# Editing a minibinder against a TCA17-like protein

The target is a TCA17-like protein from Saccharomycetaceae.

Target sequence: MSLVPCFVSLIDELDKPILIYVPNETENELNDVLKYNVLSNISLDYFESPLITWTSLDTKPLLKSIFQLEGVSVFGMLIKQTGLKIVIGFAQNTLNGGDDELKEIDQIFESVRKIYVRVKCNPLIANGDEISTVESLERKFDELFTSTEVEL

Starting binder sequence: MRRRRRRRRKIKLTDGEKEAVIRYLFRMARGDGKPVSREESREYAAIYEENRDYIKENLGKKMEKLIDKLADAESSEEIQKVLDEIYDLFDN

In silico complex, binder last:
């Protein structure tokens, strides 16, 4: 997997941010992180759009390309059973338009969703408060997205 | 808050609590479950959280393994099989 998002945003059914994760955040400028927060907020209007079909006929979530803004292509997925919204941005210069690109993006969404299920539902993870949940998600996302070759 | 004072004495989940936990897990795992109202959704999640310590202390690593399987399930059939195993844990 060579495609790495510039941000991953998880948003609850009340449109409250759970987490905005930025891979390698220490390597990003503050203005970029603020931009990602704005992009995540803009995406909320699209989840309520009647013009976008978010689930298949059998209620499976569909991956959607939502918009492109300021060099970032933003994709979304709505898990209707829980109201969870997953918003992931990719720098446009990392997207090549190839046939396998949507498969890579879909695999990234699936990995994010699986991590969320694992963290939220595992009773052995200290999940009685939001801070512990966010910390666990950040660790799992670091394992998934950061360059880890020879990190010792 | 450590909760421990409210739920440490629980011996067994009620039938209603078992159902709520199963419905919560089904909804989290990409199942094709029937839609529920927002009120019911909050109720299931609250019941799961109220019983998290019981589940942790009495089902422990067996539950953790089944949650890992649940997260990795690729079909509704696989999800349902895992949920049946979890339900069986509640009676032991």
């Amino acid at each position: 997997m060579s495609l790495v998002p510039c941000f991953v945003s998880l948003i609850d059914e009340l449109d409250k941010p759970i987490l905005i994760y930025v891979p390698n955040e220490t390597e990003n400028e503050l203005n970029d992180v603020l931009k990602y927060n704005v992009l995540s907020n803009i995406s909320l209007d699209y989840f309520e759009s009647p013009l976008i079909t978010w689930t298949s006929l059998d209620t499976k979530p569909l991956l959607k390309s939502i918009f492109q803004l300021e060099g970032v292509s933003v994709f979304g997925m709505l898990i209707k059973q829980t109201g969870l919204k997953i918003v992931i941005g990719f720098a446009q210069n990392t997207l090549n338009g190839g046939d396998d690109e949507l498969k890579e993006i879909d695999q990234i969404f699936e990995s994010v969703r699986k991590i969320y299920v694992r963290v939220k539902c595992n009773p052995l993870i200290a999940n009685g408060d939001e801070i512990s949940t966010v910390e666990s998600l950040e660790r799992k996302f670091d394992e998934l997205f950061t360059s880890t070759e020879v990190e010792l | 808050m450590r909760r421990r004072r409210r739920r440490r004495r629980k011996i067994k989940l009620t039938d209603g609590e078992k159902e709520a936990v199963i419905r919560y897990l089904f909804r989290m795992a990409r199942g094709d479950g029937k839609p529920v109202s927002r009120e019911e959704s909050r109720e299931y999640a609250a019941i799961y959280e109220e019983n998290r310590d019981y589940i942790k202390e009495n089902l422990g690593k067996k539950m953790e393994k089944l949650i890992d399987k649940l997260a990795d399930a690729e079909s509704s059939e696989e999800i349902q099989k895992v949920l049946d195993e979890i339900y069986d844990l509640f009676d032991n």

All structures and changes in binding described here are predictions, not measurements.

## Trial 1: D32E, G33Q and I67M

Introducing D32E, G33Q and I67M gives a decline in predicted binding from the starting design. On the binder's third helix, M67 rests against target C121 and N122 as isoleucine did, but binder M63 loses target P123, and binder E64 loses its hydrogen bond to target N122. The longer methionine may unsettle its neighbors, although the two loop edits could also contribute.

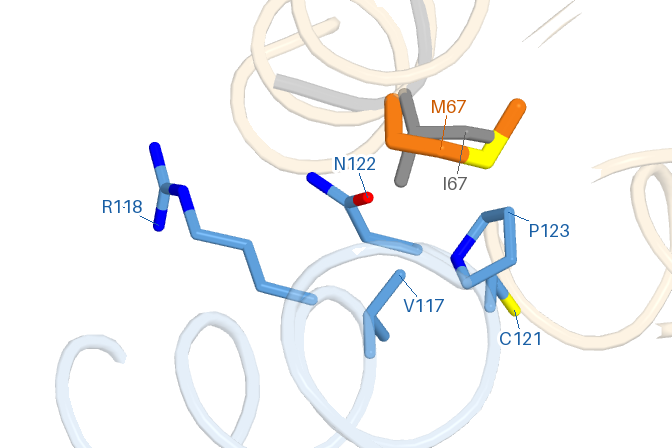
I67M, with the old side chain in gray, the new one in orange, and target residues including C121, N122 and P123 in blue. These views use one predicted model apiece and draw its polar contacts as dashes; a bond that most other predictions lack is treated as absent in the text.

## Trial 2: Y48F, E64K and I67G

Y48F, E64K and I67G together count as a large loss for predicted binding. Phenylalanine lacks the tyrosine hydroxyl, and the hydrogen bond to the target's C121 backbone disappears. Binder K64 no longer hydrogen bonds to target N122, and G67 has no side chain to cover target C121 and N122. All three edits thin out the same patch, so their effects cannot be separated.

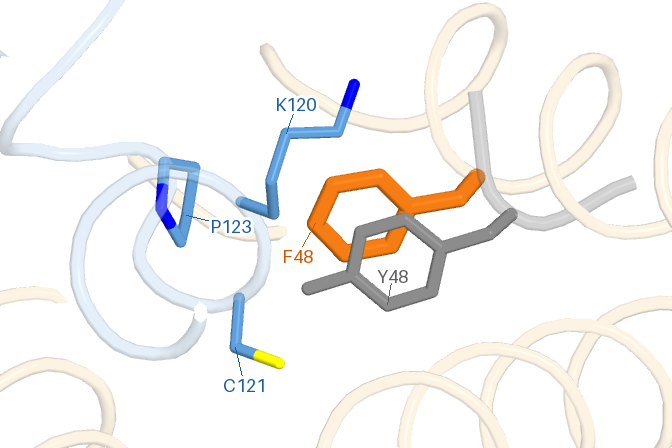
Y48F beside target K120, C121 and P123.

## Trial 3: Y24F and K34E

In terms of predicted binding, Y24F with K34E is an improvement over the running best, still the starting design. Binder residue 24 only grazes target K120 and C121 with either ring, and residue 34 has no lasting contact with either charge. The contacts do not explain the gain. Both edits carry forward.

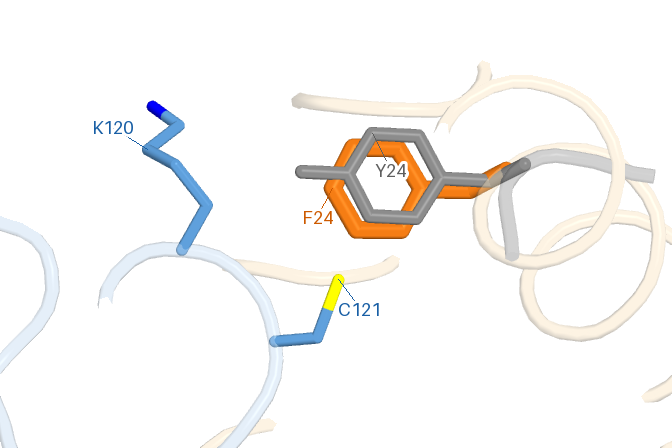
Y24F near target K120 and C121.

## Trial 4: Y48R, E49D and R52F

With Y48R, E49D and R52F, the binder is predicted to bind far less tightly. In the running best, binder Y48 hydrogen bonds to the target backbone at C121, and binder R52 does so at K120 and A126. Those bonds vanish: the new R48 and D49 bond to target N127, while F52 lies against target L124 and A126. The new contacts seem a poor substitute for the original backbone anchors.

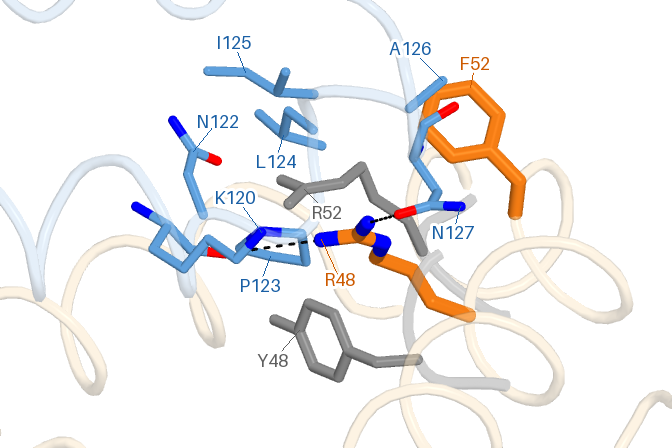
R52F and Y48R with target residues including K120, L124, A126 and N127.

## Trial 5: R30A and D68Y

If R30A and D68Y are applied, binding is expected to stay about flat. Binder residue 30 gives up a salt bridge to target E110 and packing against P61, I79 and R113, but also escapes the like charge of R113, which may offset the loss. Binder Y68 replaces a salt bridge to target R118 with simple packing. Neither edit is kept.

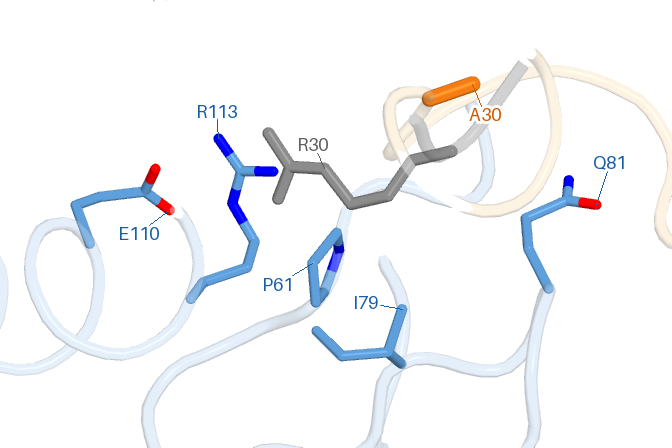
R30A among target P61, I79, Q81, E110 and R113.

## Trial 6: M28A and R30F

The predicted effect of M28A and R30F on affinity is strongly detrimental. Binder M28 fits against target Y116, K120 and C121, whereas alanine hardly reaches the surface. Binder F30 retains only the contact with target I79. Because losing R30 is tolerated in trial 5, the missing methionine is the likelier cause, though the new ring may share the blame.

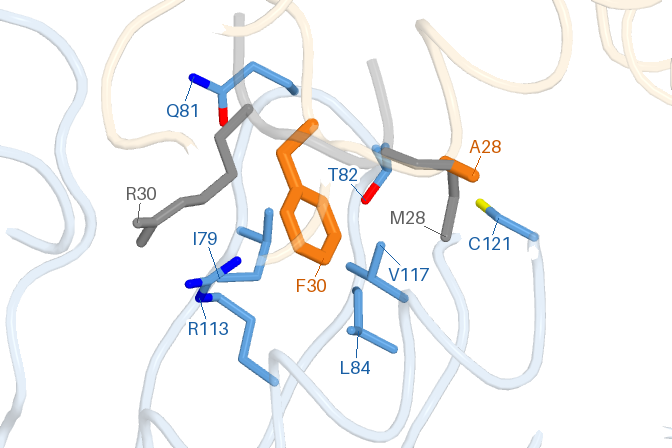
R30F and M28A with target residues including I79, R113, V117 and C121.

## Trial 7: R30L and S41F

Introducing R30L and S41F yields an improvement in predicted binding. Binder L30 settles against target Q81, giving up arginine's contacts and its charge conflict with target R113. On the second helix, F41 reaches target T82, where serine had no stable contact. Binder P35 also gains contact with target Q81. Better coverage of this target loop plausibly explains the gain, and both edits join the running best.

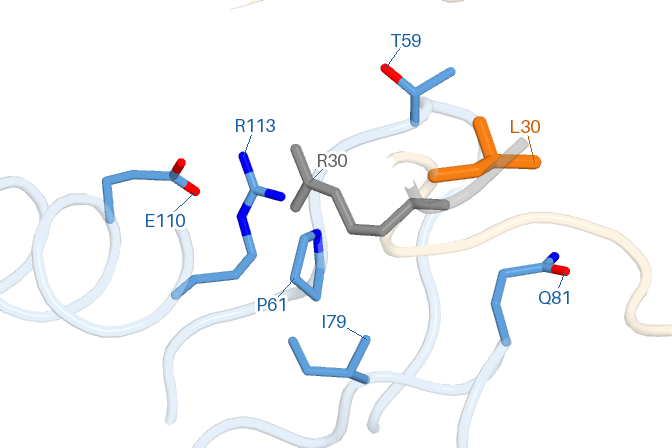
R30L with target residues including Q81, E110 and R113.

## Trial 8: M28E, K56L and I67Y

M28E, K56L and I67Y amount to a large setback for predicted binding. The variant cannot be placed reliably on the target, so its contacts are unknown. Beforehand, binder M28 and I67 both touch target C121, and binder K56 lies along target P123 and L124. A charge and a bulky ring may both be hard to accommodate around the cysteine.

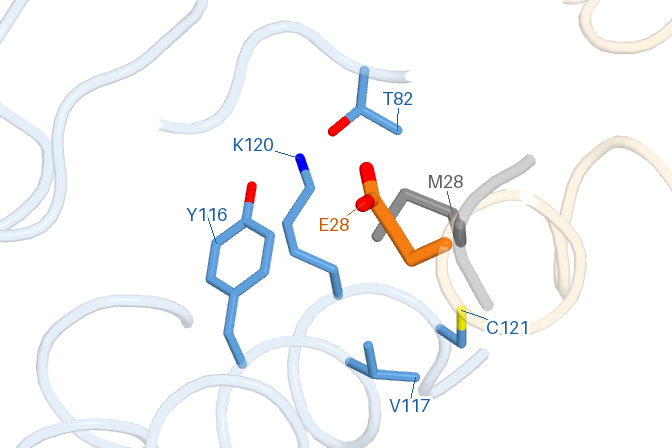
M28E with target residues including Y116, K120 and C121.

## Trial 9: K12P and D68N

For predicted binding, K12P with D68N is neither a gain nor a loss relative to the running best. Binder residue 12 makes no persistent contact in either form. Binder N68 loses the salt bridge to target R118, which suggests, as in trial 5, that this pairing is dispensable. The edits are dropped.

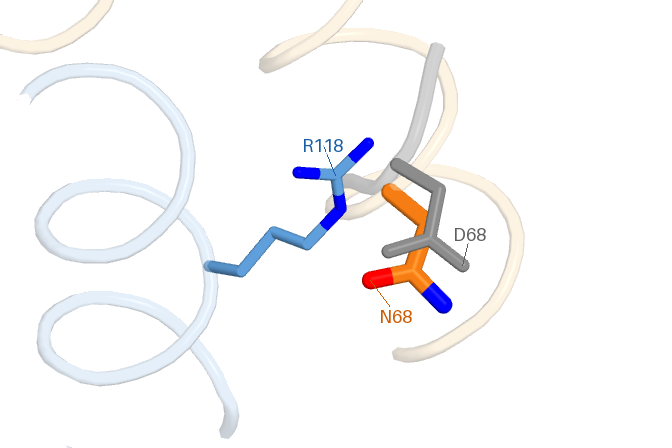
D68N beside target R118.

## Trial 10: L30D and D32E

With L30D and D32E, the modelled binder holds the target about as tightly as before. Both new residues merely brush target Q81, although binder L30 had rested on it and D32 had lain against target T55, T59, K60 and P61. A new backbone hydrogen bond from binder G33 to target T59 may partly compensate. The running best is unchanged.

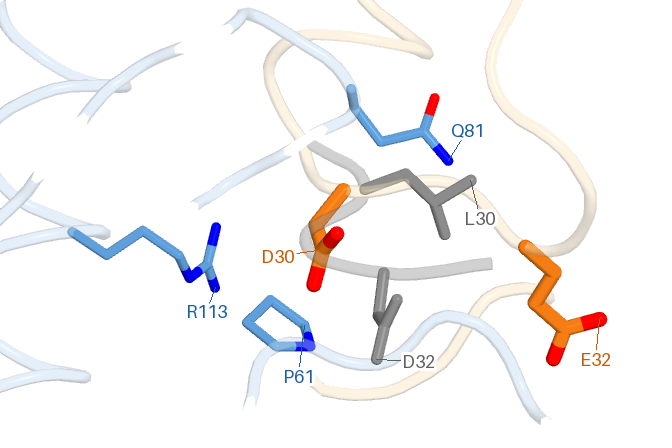
D32E and L30D near target P61, Q81 and R113, with the old binder laid onto the new pose.

## Trial 11: G31P, D32S and E74D

If G31P, D32S and E74D are applied, predicted binding goes up. Binder P31 trades glycine's backbone hydrogen bond to target K80 for packing against target P61 and R113. Binder S32 keeps only a backbone bond to target Q81. Binder D74 forms a salt bridge to target K114 that the running best lacks, despite lying near the target's acidic E110. Proline may also stiffen the loop, but no edit is tested alone. All three carry forward.

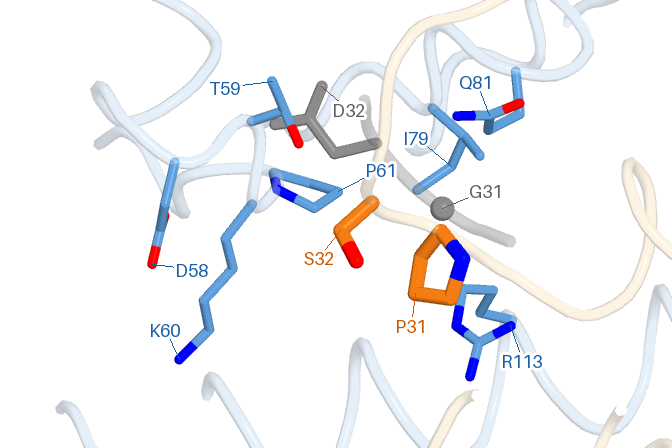
D32S and G31P with target residues including T59, P61, Q81 and R113.

## Trial 12: A29D, R52L and E64V

The computed effect of A29D, R52L and E64V on affinity is sharply negative. Binder D29 preserves a backbone hydrogen bond to target R113. Binder L52 still touches target P123 and N127 but cannot supply arginine's bonds to the K120 and N122 backbone, and binder V64 also loses a bond to target N122. Packing alone appears insufficient along this loop.

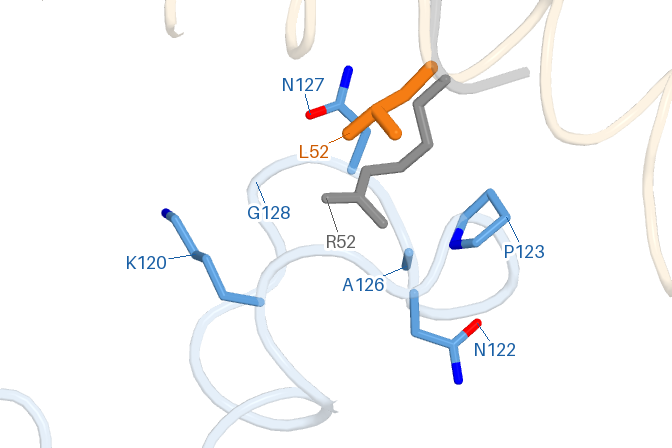
R52L with target residues including K120, N122, P123 and N127.

## Trial 13: I67R and D74E

Introducing I67R and D74E produces a steep decline in predicted binding. Binder R67 adds contact with target R118 and a hydrogen bond to N122, but binder E64 loses its hold on N122 and binder R52 its bond to target K120. Binder E74 loses the salt bridge to target K114. The long, charged arginine may disrupt more than it adds.

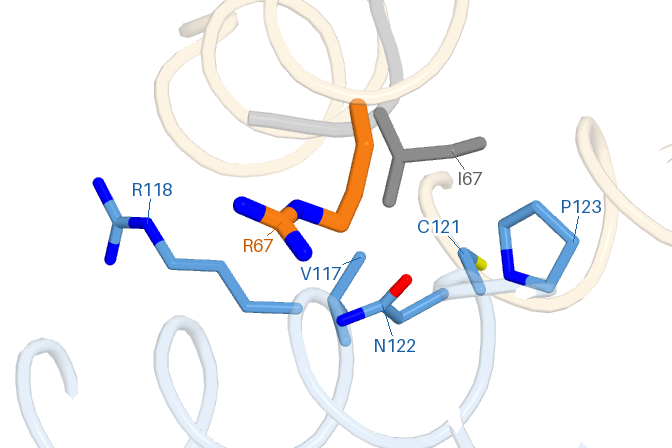
I67R with target residues including R118, C121 and N122.

## Trial 14: P31L and D68Q

P31L with D68Q rates as a large loss for predicted binding. No reliable arrangement of the complex emerges, so only the old contacts are known: binder P31 against target P61 and R113, and binder D68 paired with target R118. Since earlier replacements of D68 are tolerated, suspicion falls mainly on the leucine.

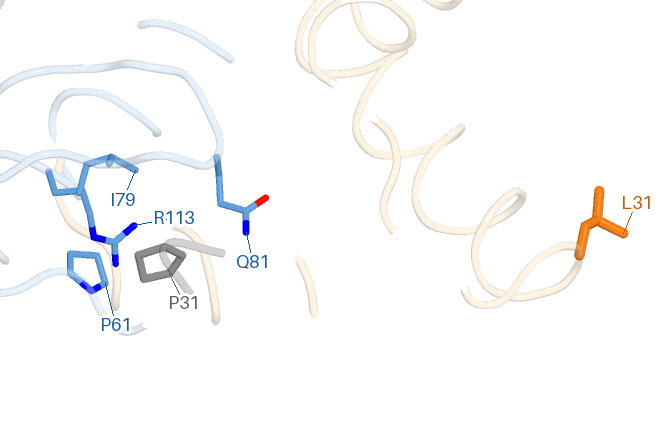
P31L near target P61, I79, Q81 and R113, with the variant laid onto the earlier design's pose.

## Trial 15: F24R and I67V

In terms of predicted binding, F24R with I67V is a step backward from the running best. Binder R24 gains a hydrogen bond to the target's K120 backbone, while binder R52 loses its own bond there and its contact with target P123. The two arginines may compete for one site. Binder V67 keeps target C121 and adds R118, leaving its role unclear.

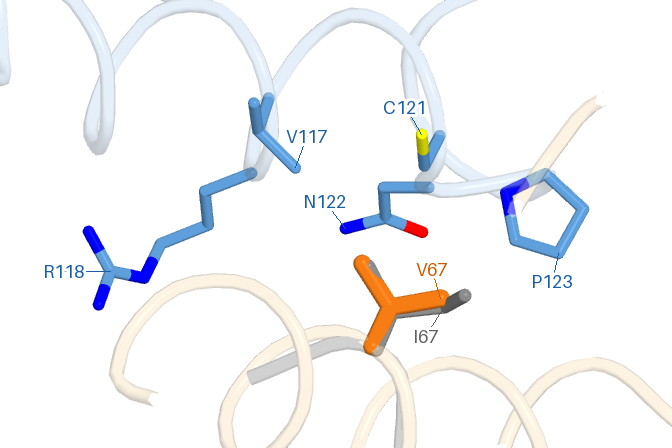
I67V with target residues including V117, R118 and C121.

## The final design

The best design comes from trial 11 and carries Y24F, R30L, G31P, D32S, K34E, S41F and E74D. It is predicted to bind far better than the starting design, with a confidently modelled interface.

Final sequence: MRRRRRRRRKIKLTDGEKEAVIRFLFRMALPSGEPVSREEFREYAAIYEENRDYIKENLGKKMEKLIDKLADADSSEEIQKVLDEIYDLFDN

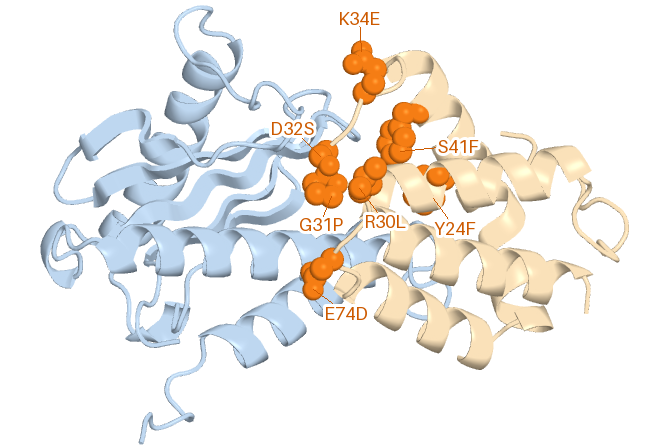
The final complex, with the target in pale blue, the binder in pale orange, and side chains that differ from the start as orange spheres.

## What the target wants from a binder

The predictions favor a close fit around target C121 and the loop that follows it. Binder M28 and I67 supply nonpolar packing, Y48 and R52 donate hydrogen bonds to the target backbone, and E64 bonds to target N122. Every trial that alters one of these five fares worse, although each includes other edits. Changes to avoid appear to be shrinking or charging positions 28 and 67, enlarging 67, removing the polar groups at 48, 52 and 64, and placing a rival arginine at 24.

Elsewhere, the predictions favor nonpolar side chains facing target P61, Q81 and T82, notably binder P31 and F41, with proline seemingly preferable to leucine at 31. Salt bridges look less decisive: binder D74 pairs with target K114 in the best design, but the bridges from binder R30 and D68 can be lost with no evident cost to predicted binding.